# Minibinder replacements against L-2-amino-thiazoline-4-carboxylic acid hydrolase

The starting design is a 76-residue helical minibinder that sits against a mostly helical face of L-2-amino-thiazoline-4-carboxylic acid hydrolase from Bacillota. All structures and binding effects here are computed predictions, not experimental findings.

Target sequence: MTKINNNPTITNDEKVLAVRGAIEHRATWMSLMIDEAEKAGQDWESMARKAIKRCGCFHGNGISEKLKDKSDIKEFTELFLSDLVKKLFEMDIVELTEDKLAVEFHYCPLVSAWQKQGESDEKMEILCDIAMDGDRGIGESSDHFEFELGKTIAQGNSVCEVFFHKKK

Starting design: MTKRQKIRLEIVKDLLREALENNSVIIFWWATDLIDYEAFKDDPEFLDLLRQAVDQAEKFIGADAPLIKGLRRFLN

Predicted complex (target, then binder):
């Protein structure tokens, strides 16, 4: 049985820790709201995915407005993955070409929040995939980029794999 | 204001600047989660940055969003 490993290496940066706290707070509210919706017999997964994707569309539209060239994946990457964002998730950009962005996340504050709540490994995998509807929303808001999810920490892997591809 | 509150204030101001610079609704939301409204209410730079950030975020999330309405009330 594989246990989820999710251990940060940046542990003393006050700004990173504070913002990770905000992310963990939202992840905790997400899981608790989903739990209450499930107990109430609601269509909790569809509701959560719609809400989080809508949030991702707000984010994607903001990036698109700022882009000088709406199809420039390198400029998109600079706006999407600021130095702070990269530290929050301990990201490595493993490929960046004219057509592709590939990112590895080595830590996930959302998974950390769910681990602190005692969520099962099975539930955390579902919650992680739902949270990725934020990135799916970024992709869907764009005429130029498409999001792809690879393997994830919540599945028991060492990293999350996130891709954006330039549409042909 | 305590030392911890002063540190938090500077972090929030930095996040608001980054949200403005990048058109980032996500960084805006993270920043607003960290606001200590009572402690920060008299810092003019914070209020100016927050007003600008609310103006920007409103374009994307809408004037009727509860967060936007709440922040407008605070800024009045």
């Amino acid at each position: 049985m594989t246990k989820i490993n999710n251990n940060p290496t940046i542990t003393n940066d006050e700004k990173v820790l504070a913002v990770r706290g905000a992310i963990e707070h939202r992840a905790t509210w997400m899981s608790l709201m989903i739990d209450e919706a499930e107990k109430a017999g609601q269509d909790w997964e569809s509701m959560a995915r719609k809400a989080i994707k809508r949030c991702g569309c707000f984010h994607g539209n903001g990036i698109s407005e700022k882009l000088k060239d709406k199809s420039d994946i390198k400029e998109f990457t600079e706006l999407f993955l600021s130095d702070l964002v990269k530290k929050l998730f301990e990201m490595d950009i493993v490929e960046l070409t004219e057509d592709k962005l590939a990112v590895e996340f080595h830590y996930c504050p959302l998974v950390s929040a769910w681990q602190k709540q005692g969520e099962s490994d099975e539930k955390m995998e579902i919650l992680c995939d739902i949270a990725m509807d934020g990135d799916r929303g970024i992709g869907e808001s764009s005429d130029h980029f498409e999001f792809e999810l690879g393997k994830t920490i919540a599945q028991g892997n060492s990293v999350c794999e996130v891709f954006f591809h330039k549409k042909k | 204001m305590t030392k911890r509150q002063k540190i938090r204030l500077e972090i929030v101001k930095d996040l608001l600047r980054e949200a403005l610079e990048n058109n980032s609704v996500i960084i805006f939301w993270w920043a607003t989660d960290l606001i200590d409204y009572e402690a920060f209410k008299d810092d003019p730079e914070f209020l100016d940055l927050l007003r600008q950030a609310v103006d920007q975020a409103e374009k994307f999330i809408g004037a009727d969003a509860p967060l936007i309405k709440g922040l407008r009330r605070f800024l009045n």

Binder helix 2 supplies much of the nonpolar contact. Its W30 rests against target V19, I23, V85 and L88, its W29 against target R26, C55 and F58, and its L34 against target A18, V19 and A22. Binder helix 1 runs past target K15, L79 and S82. Binder N23, in the connecting loop, joins K59 and F60 of helix 4 around target E65.

Each round starts from the current lead, the best design so far, and is compared with it.

## Round 1: N23→E/I27→N

The N23→E/I27→N variant is predicted to be a far weaker binder than the current lead. Binder N23 hydrogen-bonds to target E65 and the G62 backbone, while binder I27 grazes target S82. The variant cannot be placed reliably. Repulsion from target E65 is a possible cause, but neither replacement is isolated, and both are dropped.

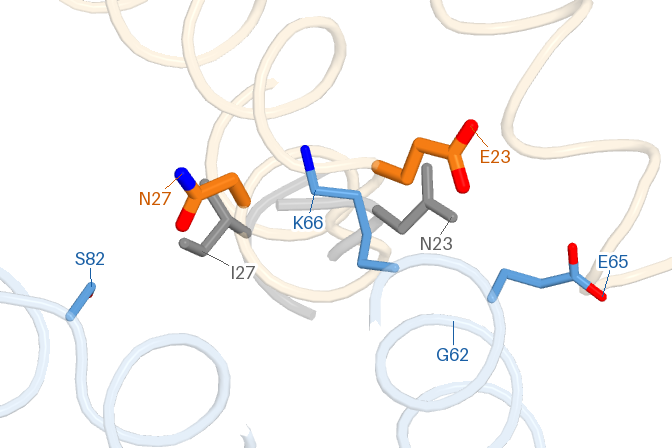
Binder N23→E/I27→N near target G62, E65, K66 and S82, with old side chains gray, new ones orange and target residues blue. Dashes in these pictures mark polar contacts in a single prediction; the description keeps to bonds found in a majority of the models.

## Round 2: W30→Y/D33→M

After W30→Y/D33→M, the binder is expected to hold the target more loosely. Tyrosine keeps most of the tryptophan's nonpolar partners but misses target V85. Methionine stays against target A22 without the aspartate's hydrogen bond to target H25. Binder W29 also loses target R26, so several losses may contribute. The lead stands.

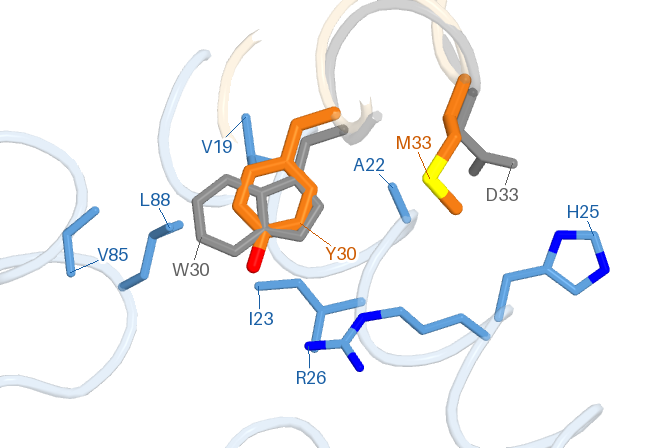
Binder W30→Y/D33→M among target V19, A22, I23, H25, R26, V85 and L88.

## Round 3: D33→S/L34→K

Note on D33→S/L34→K: predicted binding goes down sharply. No dependable pose emerges, and the pair is discarded. Lysine brings a charge where leucine meets nonpolar target A18, V19 and A22, and serine may be too short to reach target H25. Either could be responsible.

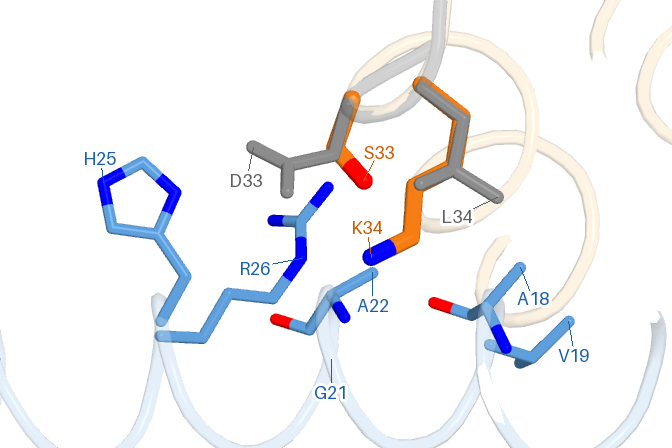
Binder D33→S/L34→K, laid onto the earlier pose, with target A18, V19, A22, H25 and R26.

## Round 4: F60→Y/I61→F

Taken as a pair, F60→Y/I61→F appears to disfavor binding in the model. On helix 4, tyrosine adds a hydrogen bond to target E65, and phenylalanine settles against target F58, which isoleucine only brushes. Binder W29, however, loses its backbone hydrogen bond with target R26, perhaps because the added bulk shifts helix 2. Neither replacement is kept.

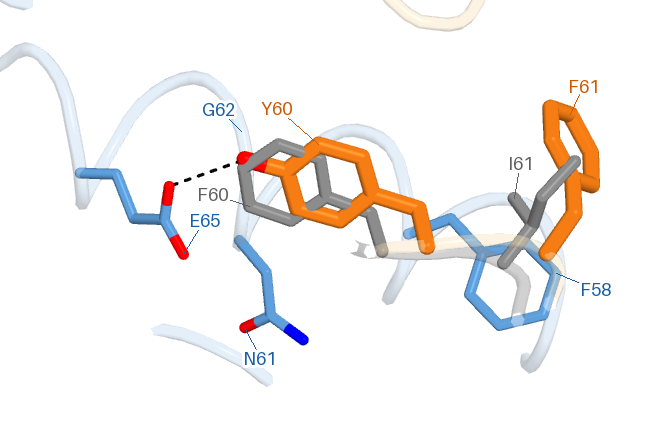
Binder F60→Y/I61→F beside target F58, N61, G62 and E65.

## Round 5: D14→E

The modelled interface after D14→E is plausibly less stable. The helix 1 aspartate just reaches target K15, whereas the longer glutamate lies against it and forms a salt bridge. This apparent gain does not explain the decline. The lead keeps D14.

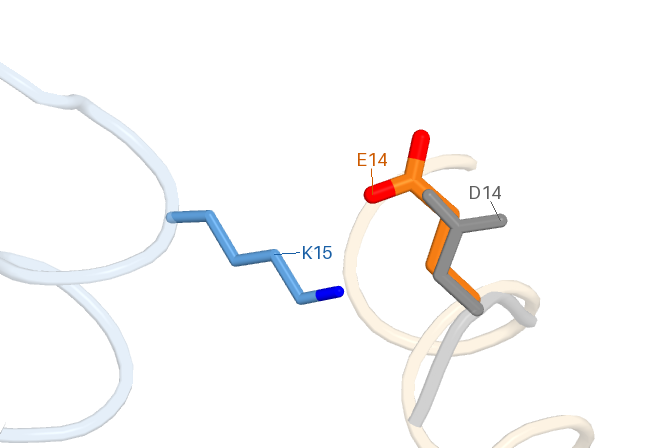
Binder D14→E beside target K15.

## Round 6: F60→Y

Here F60→Y keeps predicted binding about steady. The ring remains against target N61 and G62 and gains a hydrogen bond to target E65, but binder N23 and K59 lose their bonds to that glutamate. The exchange seems to cancel out, and the lead retains F60. This also points toward I61→F as the liability in round 4.

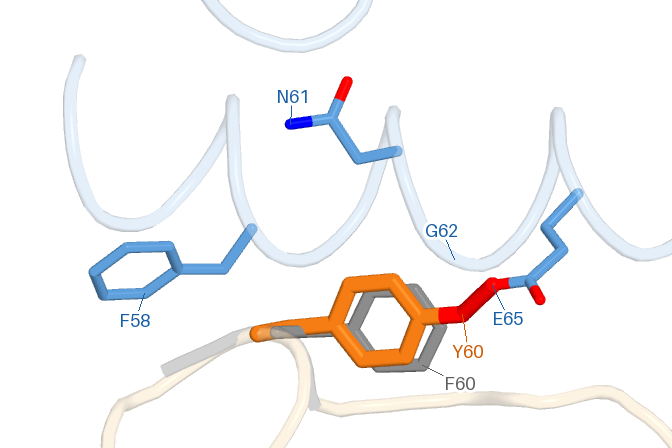
Binder F60→Y with target F58, N61, G62 and E65.

## Round 7: D14→T

The D14→T variant is computed to be a much weaker binder, and its placement is uncertain. Threonine removes a negative charge near target K15, and its branching suits helices poorly. Since glutamate keeps the charge and also loses ground, charge alone cannot explain the preference for aspartate, which stays.

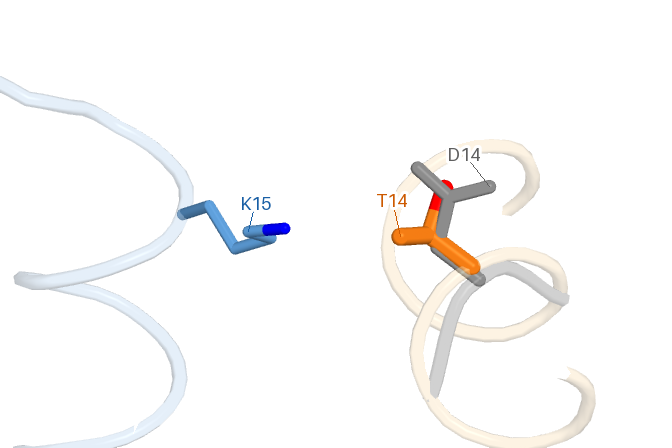
Binder D14→T near target K15.

## Round 8: E18→Y/W30→L

After E18→Y/W30→L, the binder is predicted to hold on far more loosely, with no trustworthy pose. In the lead, E18 hydrogen-bonds to target S82 and W30 spans a broad hydrophobic patch. Leucine may underfill that patch, or tyrosine may fit poorly by the serine. Both are set aside.

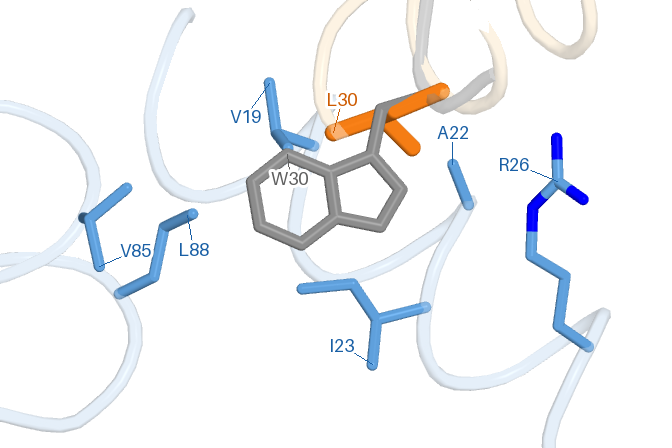
Binder W30→L, laid onto the earlier pose, with target V19, I23, V85 and L88.

## Round 9: W29→F

Note on W29→F: predicted binding goes up. The smaller ring on helix 2 keeps contact with target R26 and C55, along with the backbone hydrogen bond to that arginine, but gives up target F58. Phenylalanine may fit the space more easily, though the contacts show no clear source of the gain. This variant becomes the current lead.

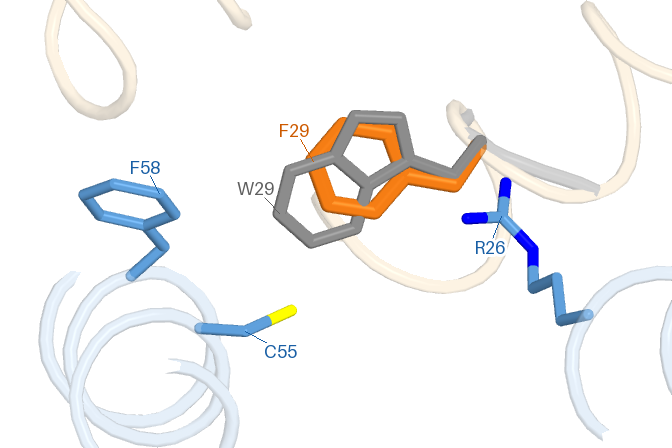
Binder W29→F beside target R26, C55 and F58.

## Round 10: N22→D/I61→M

Taken together, N22→D/I61→M appears to disfavor modelled binding. Binder N22, at the end of helix 1, leans on target L79, while aspartate only skims target K66, L79 and S82. Methionine preserves the contact that binder I61 now makes with target F58. A charge beside leucine may be costly, though the effects are not separated. The lead is unchanged.

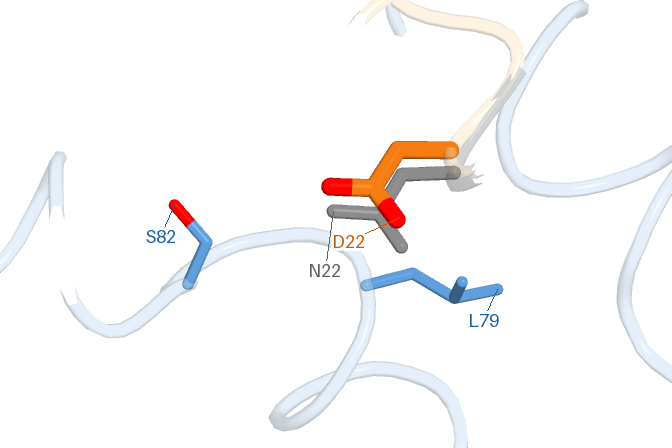
Binder N22→D near target L79 and S82.

## Round 11: R4→F/N22→S

The computed interface after R4→F/N22→S is plausibly less stable. Binder position 4 has no lasting target contact in either form, and the short serine retains only a glancing touch on target L79. As in round 10, loosening that contact may matter, although an indirect effect of phenylalanine is possible. Neither is carried forward.

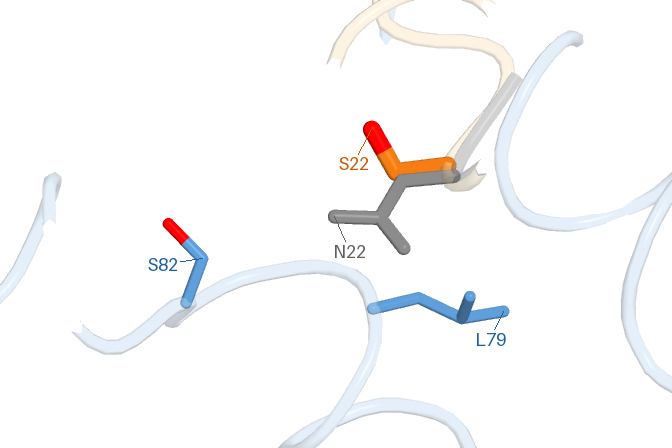
Binder N22→S near target L79 and S82.

## Round 12: D33→T

Here D33→T lowers predicted binding. Threonine still meets target A22 but lacks the hydrogen bond to target H25, and binder F29 loses its backbone hydrogen bond with target R26. A carboxylate probably suits this histidine and arginine neighborhood better than a neutral side chain. The lead keeps D33.

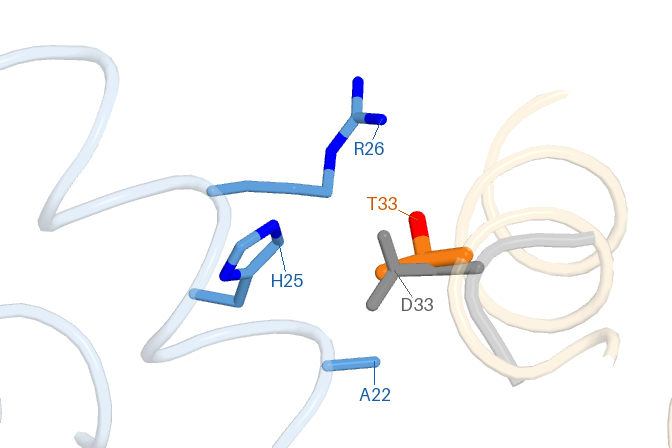
Binder D33→T with target A22, H25 and R26.

## Round 13: N23→P/W30→N

The N23→P/W30→N variant is expected to be a far weaker binder. It finds no convincing position on the target and is dropped. Proline cannot reproduce the loop's side-chain hydrogen bonds to target G62 and E65, and asparagine is small and polar for the patch around target V19 and L88. Either change could do the damage.

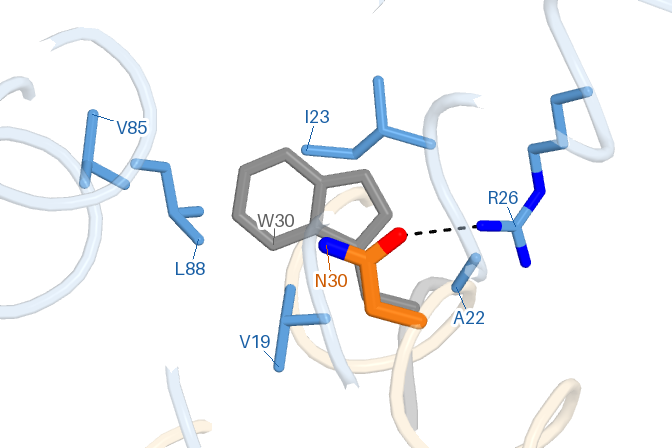
Binder W30→N among target V19, A22, I23, R26, V85 and L88.

## Round 14: I27→W

After I27→W, the binder is modelled as holding on much more loosely. The helix 2 isoleucine lightly touches target S82 and V85. A rigid indole may be too large for this gap, but without a reliable pose, crowding remains an inference. The lead stands.

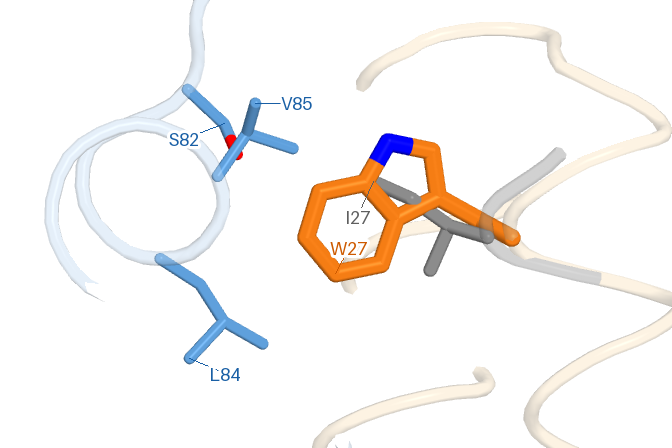
Binder I27→W near target S82, L84 and V85.

## Round 15: I61→F

Note on I61→F: computed binding goes down steeply. Both side chains meet target F58, but with phenylalanine, binder K59 and F60 lose target E65, and binder F29 loses its backbone hydrogen bond with target R26. The ring may wedge helix 4 out of position, consistent with round 4. The lead keeps I61.

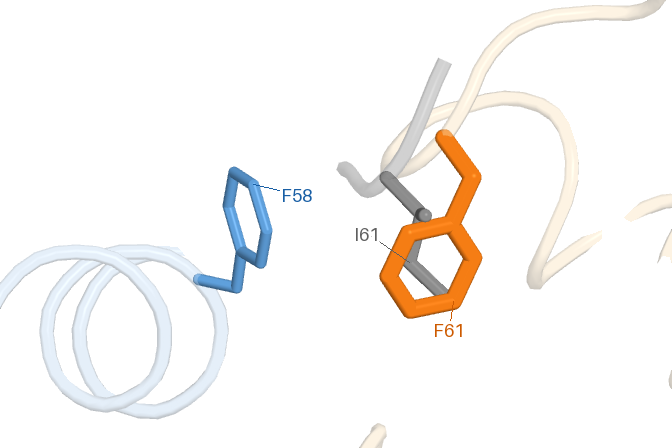
Binder I61→F beside target F58.

## Round 16: I26→N

Taken on its own, I26→N appears to be binding-neutral in the prediction. Asparagine preserves this helix 2 contact with target H59 and adds a hydrogen bond to it. The bond may merely repay the cost of taking an amide out of water. The lead retains I26.

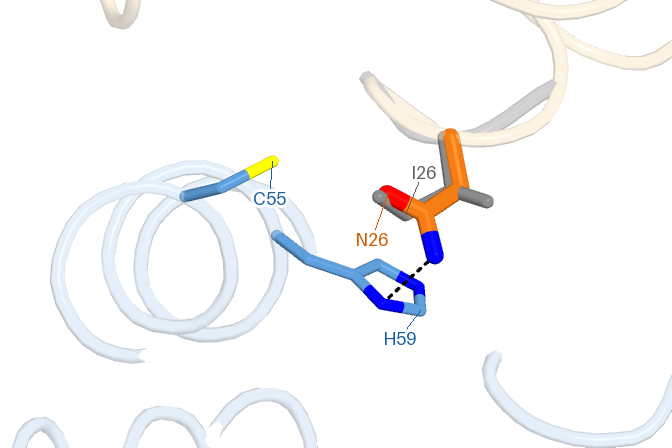
Binder I26→N with target C55 and H59.

## Round 17: K59→L/F60→K

The predicted interface after K59→L/F60→K is plausibly far less stable. The salt bridge to target E65 moves from binder position 59 to 60. Leucine makes no sustained target contact, and the new lysine misses target N61, which the ring covers. Relocating the charge seems not to replace the original arrangement, and the pair is discarded.

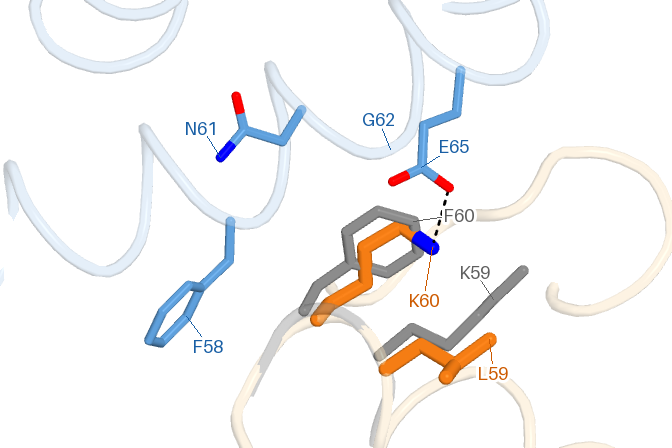
Binder K59→L/F60→K with target F58, N61, G62 and E65.

## Round 18: R4→K/I27→M

Here R4→K/I27→M raises predicted binding. Methionine reaches target L84, where isoleucine only grazes target S82 and V85. Binder D33 also trades its hydrogen bond to target H25 for a salt bridge with target R26. Binder position 4 still makes no lasting contact, so the flexible methionine is the likelier contributor, though no variant isolates it. Both replacements enter the lead.

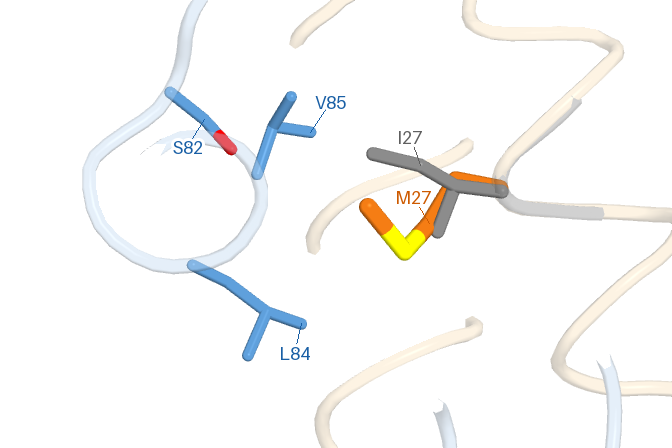
Binder I27→M near target S82, L84 and V85.

## The design with R4→K/I27→M/W29→F

The best design overall combines rounds 9 and 18. It is predicted to bind far better than the starting design, and its interface is modelled with confidence.

Final design: MTKKQKIRLEIVKDLLREALENNSVIMFFWATDLIDYEAFKDDPEFLDLLRQAVDQAEKFIGADAPLIKGLRRFLN

In this complex, binder D14 forms a salt bridge with target K15. Binder F29 touches target R26, C55 and F58 but lacks the earlier backbone hydrogen bond, which suggests that bond is dispensable.

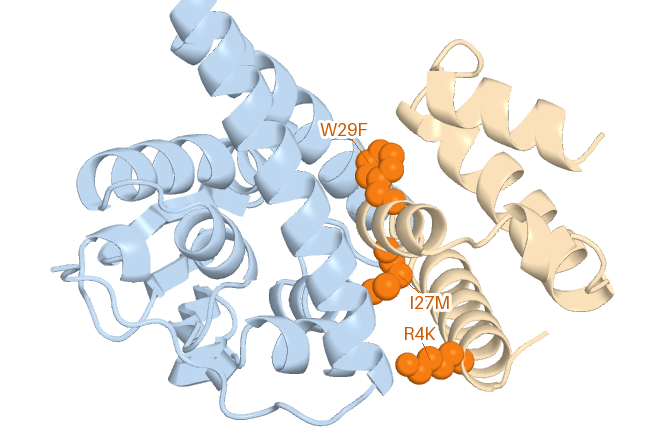
The whole final complex, with the target pale blue, the binder pale orange and side chains that differ from the start as orange spheres.

## What this target wants from a binder

The predictions favor a nonpolar helix 2 with carefully sized side chains. Binder W30 covers target V19, I23, V85 and L88, and binder L34 covers target A18, V19 and A22. Every variant altering either fares worse, though always alongside another replacement. Binder position 29 does better with phenylalanine than tryptophan, position 27 appears to suit methionine reaching target L84, and position 26 accepts isoleucine or asparagine.

Around this core, the predictions favor short polar side chains on the binder: D14 by target K15, D33 by target H25 and R26, and, on evidence from paired replacements, N22 by target L79 and N23 by target G62 and E65. On binder helix 4, they favor K59 facing target E65, an aromatic ring at 60 and isoleucine at 61.

They argue against tryptophan at binder position 27, phenylalanine at 61, a neutral residue at 33, and probably smaller or charged side chains at 30 and 34. An added hydrogen bond or salt bridge is not enough reason to keep a replacement, since such additions can leave predicted binding level or lower.